# Designing an antibody Fv against ribosomal protein uL24

A glutamate on one of its strands is the most distinctive residue of the site considered here on large ribosomal subunit protein uL24 from Actinomycetota. Beside it lie valines and a glycine, with both acidic and basic residues nearby.

Target: MPGVDVKKDDTVQVMTGKSRGHQGRVVRVLPKDGRVLVEGGAMAKKHQRATGRRSTSGQQLQQGGIIDMELYVDISNVQIVCKSCGRPTRVGHEVGSDGTKVRICRKCEAEL

Starting Fv: VH: QVQLKQSDAELVKPGASVKISCKASGYNFADRNIHWVKQKPEQGLDWIGYIYPEDGETKYNEKFKDKVTLTADKSSSTASMHLNSLTSEDSAVYFCKRRHVFDSYWGQGTTLTVSS VL: DILMTQSHKFMSTSVGDRVSITCKASQDISNLVAWYQQKPGRSPKVLIYSASNRHTGVPDRFTGSGSGTDFTLTISNVQSEDLTDYFCQQLYSESETFGVGTKLELK

Predicted starting complex, target first:
């Protein structure tokens, strides 16, 4: 399998299931499991109850009286949210002559 | 080898419209944006906008959105820029280009002269 | 939108000198800057990409440096063919913003 394109601290959108449309920061990438841990919020908390069997790791994170839940999601079910155009995007790549590789937004071609 | 070949220089009258074309080869035309840039003599480069040929989506610099319409024809691998209501301020060299992080591919430029 | 500022529209130099052309971005753009050379009647040519990497075939006398907001193109041992126009460009966003350019002239 090609290297994992999603990285810690990327903003991603969940593209499938009952958490579909949720955007959150990637807290951790689990390459061997093919999953990412996505930071939840008040919105994710509500949608998680509706989708309880998908993407939920069973861990509830308490933060100052607001209950956030971290969501384990298949990497194939998220897309990176491009900071330049704001859209969820599949990842493109460009490679320099020295072998340097960067991720680009396939929609607006800005670096991710 | 990526190449962008632009149409010939144009001499037009004020108030007319013009189409400048850019034919791409050496890559899958539908897969990458085509950007357009304006350069007046002794001035810098002004970004006009881009078109994504796969679905025709465009993004325009606000300064050009009422002047310029971008189109793309996948069957001929040709992007086109339409300029309307020409004035002397539109006299410039216009480039098409393909963006790349480690390189940049430019057409040869098309000189537009708007003269009474 | 991201503004790219080149502080000098013109710079005077002599063959053999060392000259530095600066470009400042209005926000942190990491190393996502390209430098272009443009000769009269020609399209721009990439000299430096990613702030500091020379494009294939560019002579060693061209070096790029900087990150964040402040970027520099340095030409050591200026040659007569180097007396032309230079632009920076940001590649951080989907728009393409260029500096106004710097014309390098014989003193």
């Amino acid at each position: 399998m090609p290297g994992v394109d999603v990285k810690k601290d990327d903003t991603v959108q969940v593209m499938t299931g009952k958490s579909r449309g949720h955007q959150g920061r990637v807290v951790r990438v689990l390459p061997k499991d093919g999953r990412v841990l996505v930071e939840g919020g008040a919105m994710a908390k509500k949608h998680q109850r509706a989708t309880g069997r998908r993407s939920t790791s069973g861990q509830q994170l308490q933060q100052g009286g607001i209950i956030d839940m971290e969501l384990y999601v298949d990497i194939s079910n998220v897309q990176i949210v491009c900071k330049s155009c704001g859209r969820p995007t599949r990842v493109g790549h460009e490679v320099g002559s020295d072998g340097t590789k960067v991720r680009i937004c396939r929609k607006c071609e800005a670096e991710l | 080898q990526v190449q962008l070949k632009q149409s010939d220089a144009e001499l037009v009258k004020p108030g007319a419209s013009v189409k400048i074309s850019c034919k791409a080869s050496g890559y899958n035309f539908a897969d990458r944006n085509i950007h357009w840039v304006k350069q007046k003599p002794e001035q810098g480069l002004d970004w006009i906008g881009y078109i994504y040929p796969e679905d025709g989506e465009t993004k325009y610099n606000e300064k050009f959105k009422d002047k310029v319409t971008l189109t793309a024809d996948k069957s001929s691998s040709t992007a086109s820029m339409h300029l309307n209501s020409l004035t002397s301020e539109d006299s410039a060299v216009y480039f098409c280009k393909r963006r790349h992080v480690f390189d940049s591919y430019w057409g040869q430029g098309t000189t537009l002269t708007v003269s009474s | 939108d991201i503004l790219m500022t080149q502080s000098h529209k013109f710079m005077s130099t002599s063959v053999g000198d060392r000259v530095s052309i600066t470009c400042k971005a209005s926000q942190d753009i990491s190393n996502l800057v390209a430098w272009y050379q443009q000769k009269p009647g020609r399209s721009p040519k990439v000299l430096i990409y990613s702030a500091s990497n020379r494009h294939t075939g560019v002579p060693d006398r061209f070096t790029g440096s900087g990150s964040g907001t402040d970027f520099t193109l340095t030409i050591s041992n200026v040659q007569s063919e180097d007396l032309t126009d230079y632009f920076c460009q940001q590649l951080y966003s989907e728009s393409e913003t260029f500096g106004v350019g710097t014309k390098l002239e014989l003193k």

Numbering runs sequentially along each chain, without an antibody numbering scheme. All structures are modelled, and every effect on binding is predicted from them rather than measured.

Initially, heavy R32, H100, V101 and F102 surround that glutamate, target E94. Heavy N33 and R99 meet target E109, and heavy E57 pairs with target R87. Each step modifies the reference, the best design so far.

## Step 1

For heavy Y50Q + F102V with light L32Y + S93D, predicted affinity falls sharply relative to the reference. In CDR-H3, heavy F102 originally lies across target E94, V95, G96, T100 and V102, while light L32 rests against target E111 and the other positions are peripheral. Valine may cover too little of the strands, but the variant has no reliable pose to show this.

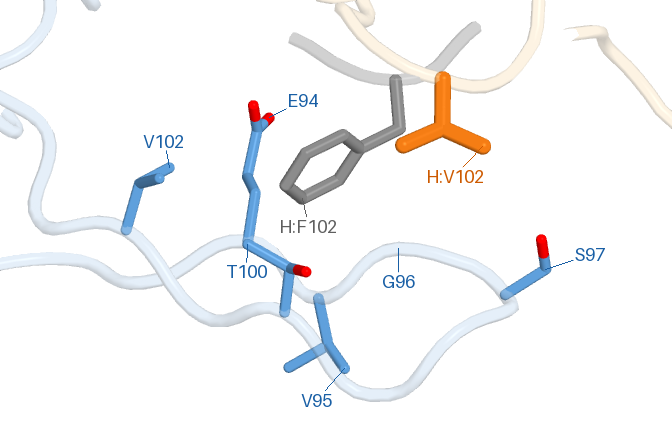
Heavy F102V is overlaid on the earlier pose near target E94, G96 and V102, with the old side chain gray, the new orange and target residues blue. Each close-up shows one of several predicted models, with close polar atoms joined by dashes; the text goes by what most predictions agree on, which may be fewer bonds.

## Step 2

Heavy D31N + R99E + H100L + F102W is predicted to weaken binding. The new contacts cannot be placed with confidence. Plausibly, glutamate at heavy 99 repels target E109, which arginine contacts, and leucine suits target E94 less well than polar histidine does.

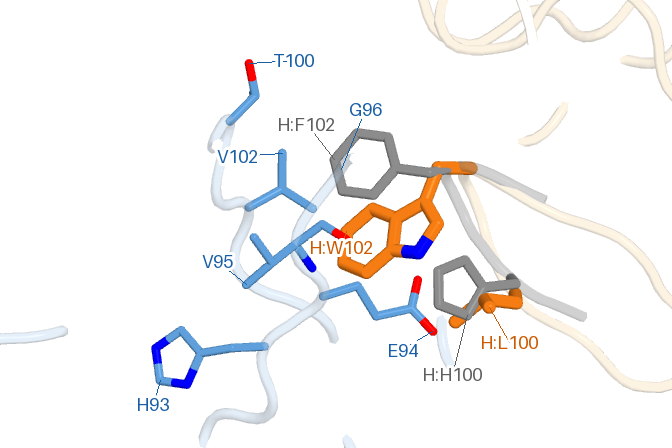
Heavy F102W + H100L is overlaid on the earlier pose near target H93, E94 and V102.

## Step 3

Heavy R99S + F102R with light Y49R is expected to leave the Fv far less able to bind. Light Y49, a framework residue, starts without a stable contact. The heavy changes shorten the side chain facing target E109 and put a charge where a ring meets valines. Either could be costly, although the pose is too uncertain to say.

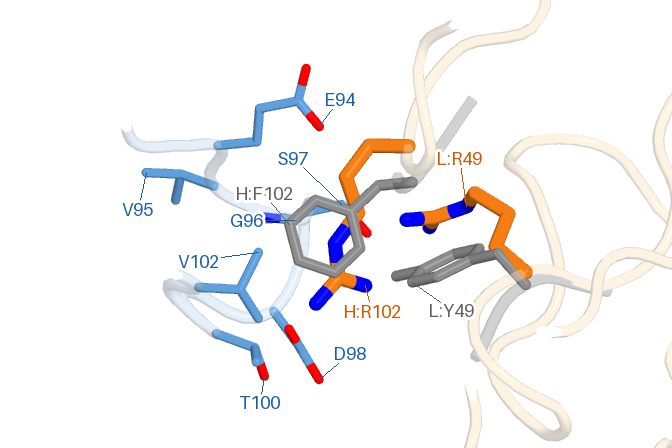
Heavy F102R and light Y49R are overlaid on the earlier pose near target E94, S97, D98 and V102.

## Step 4

Benchmarked against the reference, heavy Y50R with light L32K + L91I + S93K ranks higher for predicted binding and replaces it. In CDR-L1, light K32 keeps leucine's contact with target E111 and adds a salt bridge, a likely but unisolated benefit. Heavy R50, replacing a marginal tyrosine, brings a like charge near target R87. Light I91 and K93 make little or no contact, while heavy Y52 and E57 now reach target K107.

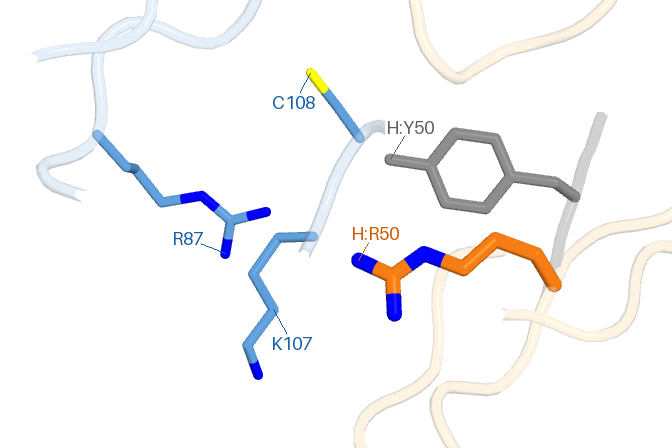
Heavy Y50R is shown with target R87, K107 and C108.

## Step 5

For heavy Y52R, predicted affinity rises, giving a new reference. This CDR-H2 arginine lies against target K107, as tyrosine does, but also approaches positive R87. The gain may be indirect: heavy E54 forms a salt bridge with target R90, and heavy V101 settles against target E94. However, the heavy D55 salt bridge to target K107 and a heavy N33 hydrogen bond to target E109 disappear, so the contacts explain the result only partly.

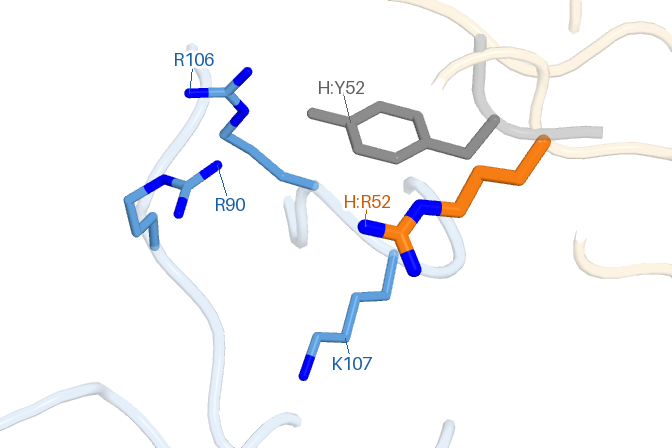
Heavy Y52R is shown with target R90, R106 and K107.

## Step 6

Heavy R50Y with light K93S + E96L strengthens modelled binding, and all are carried forward. The restored heavy Y50 hydrogen-bonds to target R87 and rests on C108, and heavy R52 no longer crowds that arginine. Relief of repulsion is a reasonable inference, though the changes are not separated. Light S93, also restored, remains marginal, and light 96 has no lasting contact either way. Heavy F102 gains a backbone hydrogen bond to target E94.

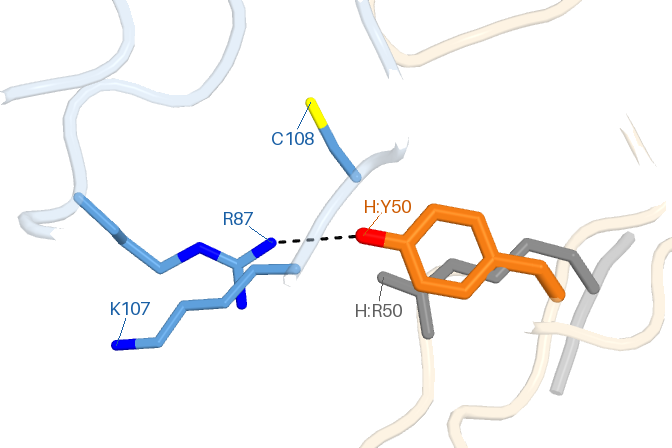
Heavy R50Y is shown with target R87, K107 and C108.

## Step 7

Heavy E57G + R99Y + F102M is expected to leave the Fv much less able to bind. Glycine forfeits the salt bridge to target R87. Tyrosine still touches target E109 but loses arginine's hydrogen bond to the C108 backbone and its contact with A110. Methionine covers the strands without the backbone bond to target E94. These polar losses probably add up.

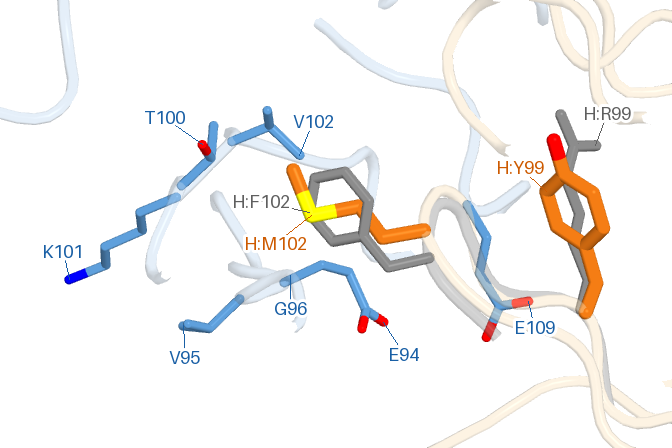
Heavy F102M + R99Y is shown with target E94, G96, V102 and E109.

## Step 8

Against the reference, heavy N33D ranks far lower for predicted binding. In CDR-H1, asparagine hydrogen-bonds to the backbone of target K107 and, through its own backbone, to E109. Aspartate merely grazes target K107 and C108. Although similar in size, it lacks the amide hydrogen-bond donor and carries a negative charge near target E109, which probably unsettles the loop. Heavy R32 also loses its salt bridge to target E94, and heavy Y50 its bond to target R87.

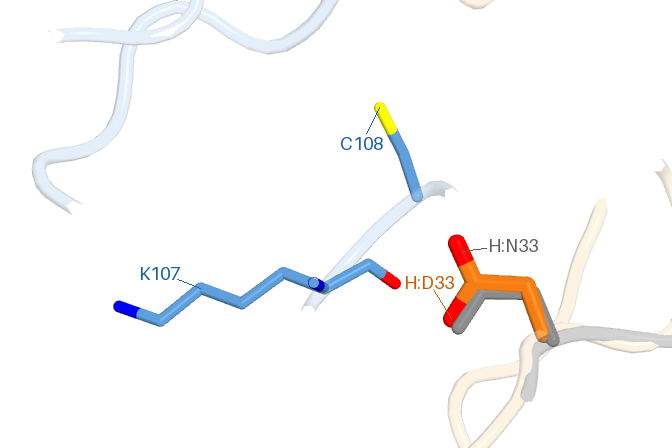
Heavy N33D is shown near target K107 and C108, with the old binder overlaid on the new pose.

## Step 9

For light S95T, predicted affinity stays about level, and the reference is kept. Neither side chain at this CDR-L3 position makes a persistent target contact, so the added methyl group presumably matters little.

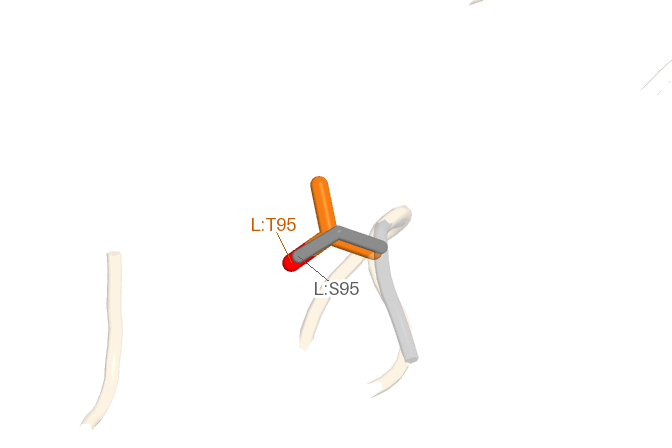
Light S95T is shown, with no target residue close enough to draw.

## Step 10

Heavy N33T + V101I + F102Y weakens computed binding. Threonine hydrogen-bonds to target E109 but misses the K107 backbone. Isoleucine holds target E94 while losing V102, and tyrosine covers the same residues as phenylalanine without the backbone bond to E94. Even conservative changes seem to loosen the fit, though their shares are unknown.

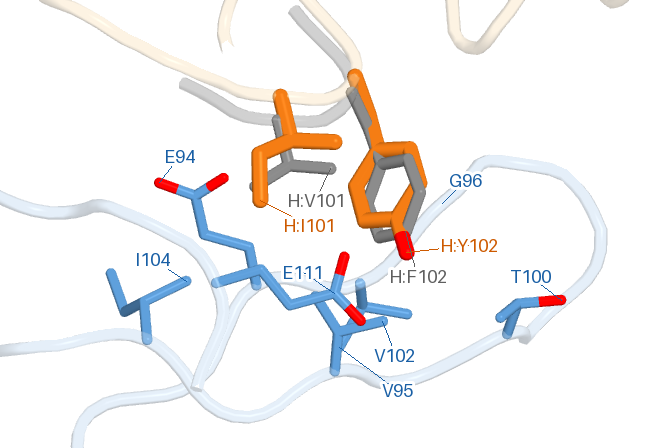
Heavy F102Y + V101I is shown with target E94, G96, V102 and I104.

## Step 11

Light I91L is expected to leave the Fv about as able to bind, so isoleucine stays. Neither isomer engages the target steadily. Heavy H100 and F102 lose hydrogen bonds to target E94, while F102 gains contact with target T100, suggesting that those bonds alone do not decide an outcome.

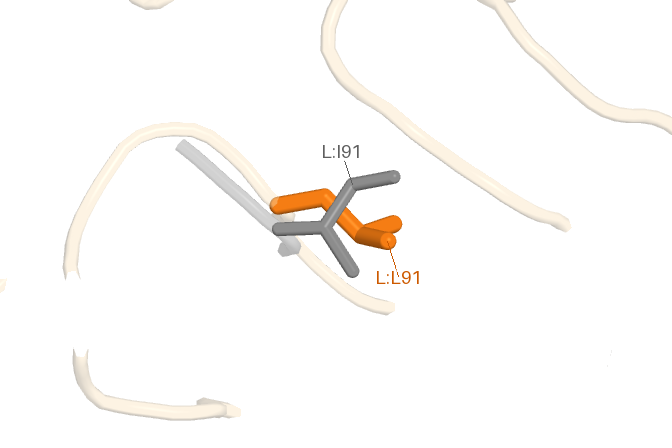
Light I91L is shown, with no target residue within drawing range.

## Step 12

Benchmarked against the reference, heavy R32N + H35R + F102T ranks far lower for predicted binding. No dependable pose emerges. Heavy H35 only brushes target E109, but R32 bridges target E94 and E109. Removing that charge together with the F102 ring plausibly deprives the site of both electrostatic and nonpolar support.

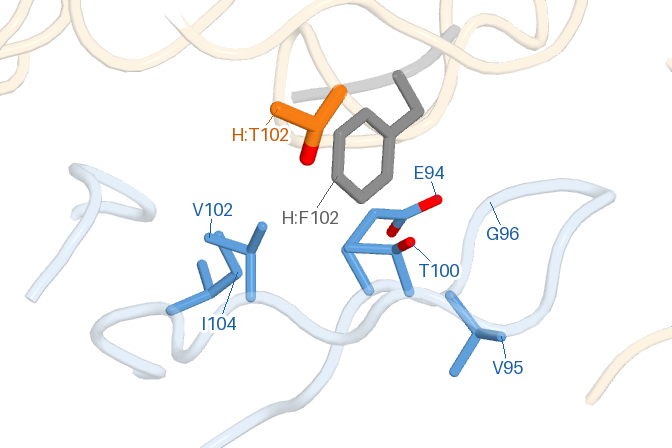
Heavy F102T is shown with target E94, G96, V102 and I104.

## Step 13

For heavy R99Y + H100E with light K32Q, predicted affinity falls steeply. Heavy Y99 again misses the target C108 backbone. Heavy E100 puts a negative charge where histidine hydrogen-bonds to target E94, and light Q32 trades the salt bridge with target E111 for a hydrogen bond. Together, the changes appear to make a poorer match for these glutamates.

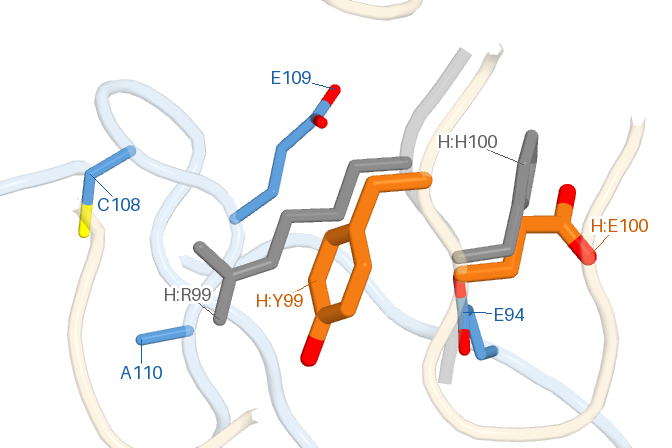
Heavy R99Y + H100E is shown with target E94, C108, E109 and A110.

## Step 14

Heavy N33S + Y50N + E57R with light N53L is predicted to weaken binding greatly. Heavy S33 retains only the backbone bond to target E109, and heavy N50 loses target R87 and C108. Heavy R57 turns attraction to target R87 into repulsion, while light L53 gives up a faint contact with target D98. The losses around target R87 probably contribute.

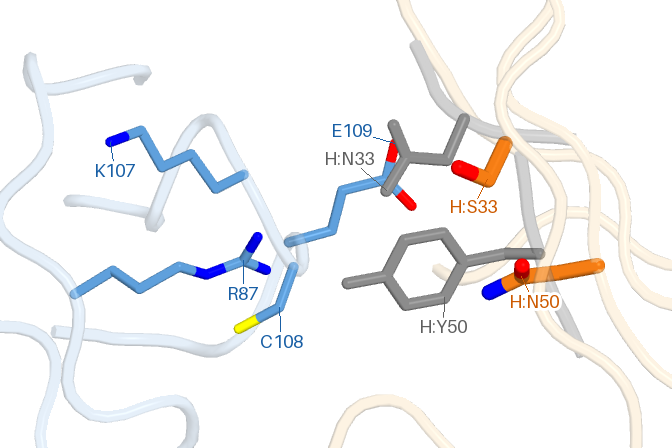
Heavy N33S + Y50N is shown with target R87, K107, C108 and E109.

## Step 15

Heavy F102L is expected to leave the Fv less able to bind. Leucine keeps phenylalanine's contacts, including the backbone bond, and adds target T100, although heavy Y50 slips off target C108. The local contacts do not explain the decline; a flat ring may simply fit better over target G96.

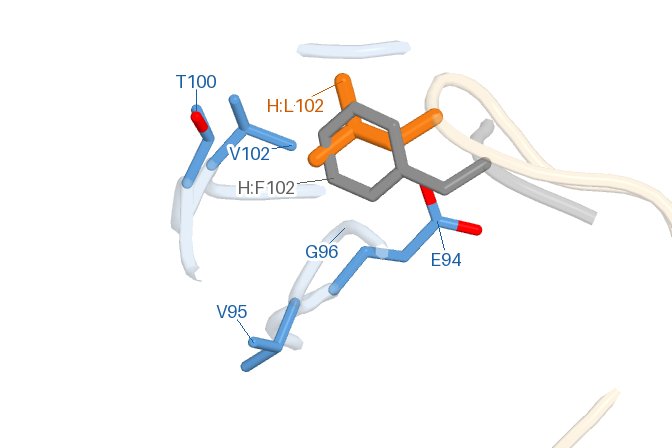
Heavy F102L is shown with target E94, V95, G96, T100 and V102.

## The resulting design

The best design comes from step 6 and differs from the start by heavy Y52R and light L32K + L91I + E96L. Its predicted binding is far better than the starting Fv's, with moderate confidence in the modelled interface.

Final Fv: VH: QVQLKQSDAELVKPGASVKISCKASGYNFADRNIHWVKQKPEQGLDWIGYIRPEDGETKYNEKFKDKVTLTADKSSSTASMHLNSLTSEDSAVYFCKRRHVFDSYWGQGTTLTVSS VL: DILMTQSHKFMSTSVGDRVSITCKASQDISNKVAWYQQKPGRSPKVLIYSASNRHTGVPDRFTGSGSGTDFTLTISNVQSEDLTDYFCQQIYSESLTFGVGTKLELK

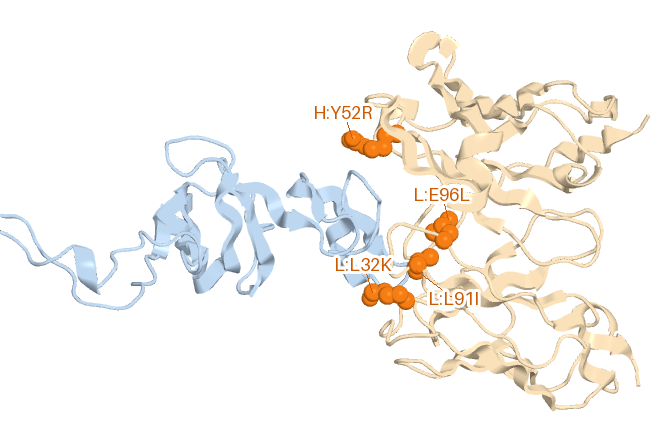
The final complex is shown with the target pale blue, the binder pale orange and side chains differing from the start as orange spheres.

## What the target wants

The predictions favor phenylalanine at heavy 102 over the target strands, asparagine at heavy 33 against the K107–E109 loop, and arginine at heavy 52 beside target K107. Single changes support each choice.

The remaining preferences rest on grouped changes and modelled contacts. Target E94, E109 and E111 appear to suit positive or hydrogen-bonding side chains: heavy R32, R99 and H100, and light K32, with heavy V101 adding a close fit. Target R87 and R90 suit acidic or polar partners, namely heavy Y50, E54 and E57 and light E94. Light 91 and 95 tolerate the conservative changes tried.

The predictions argue against acidic residues at heavy 33, 99 or 100, positive charge at heavy 50 or 57, and replacing the heavy F102 ring, even with another hydrophobic side chain.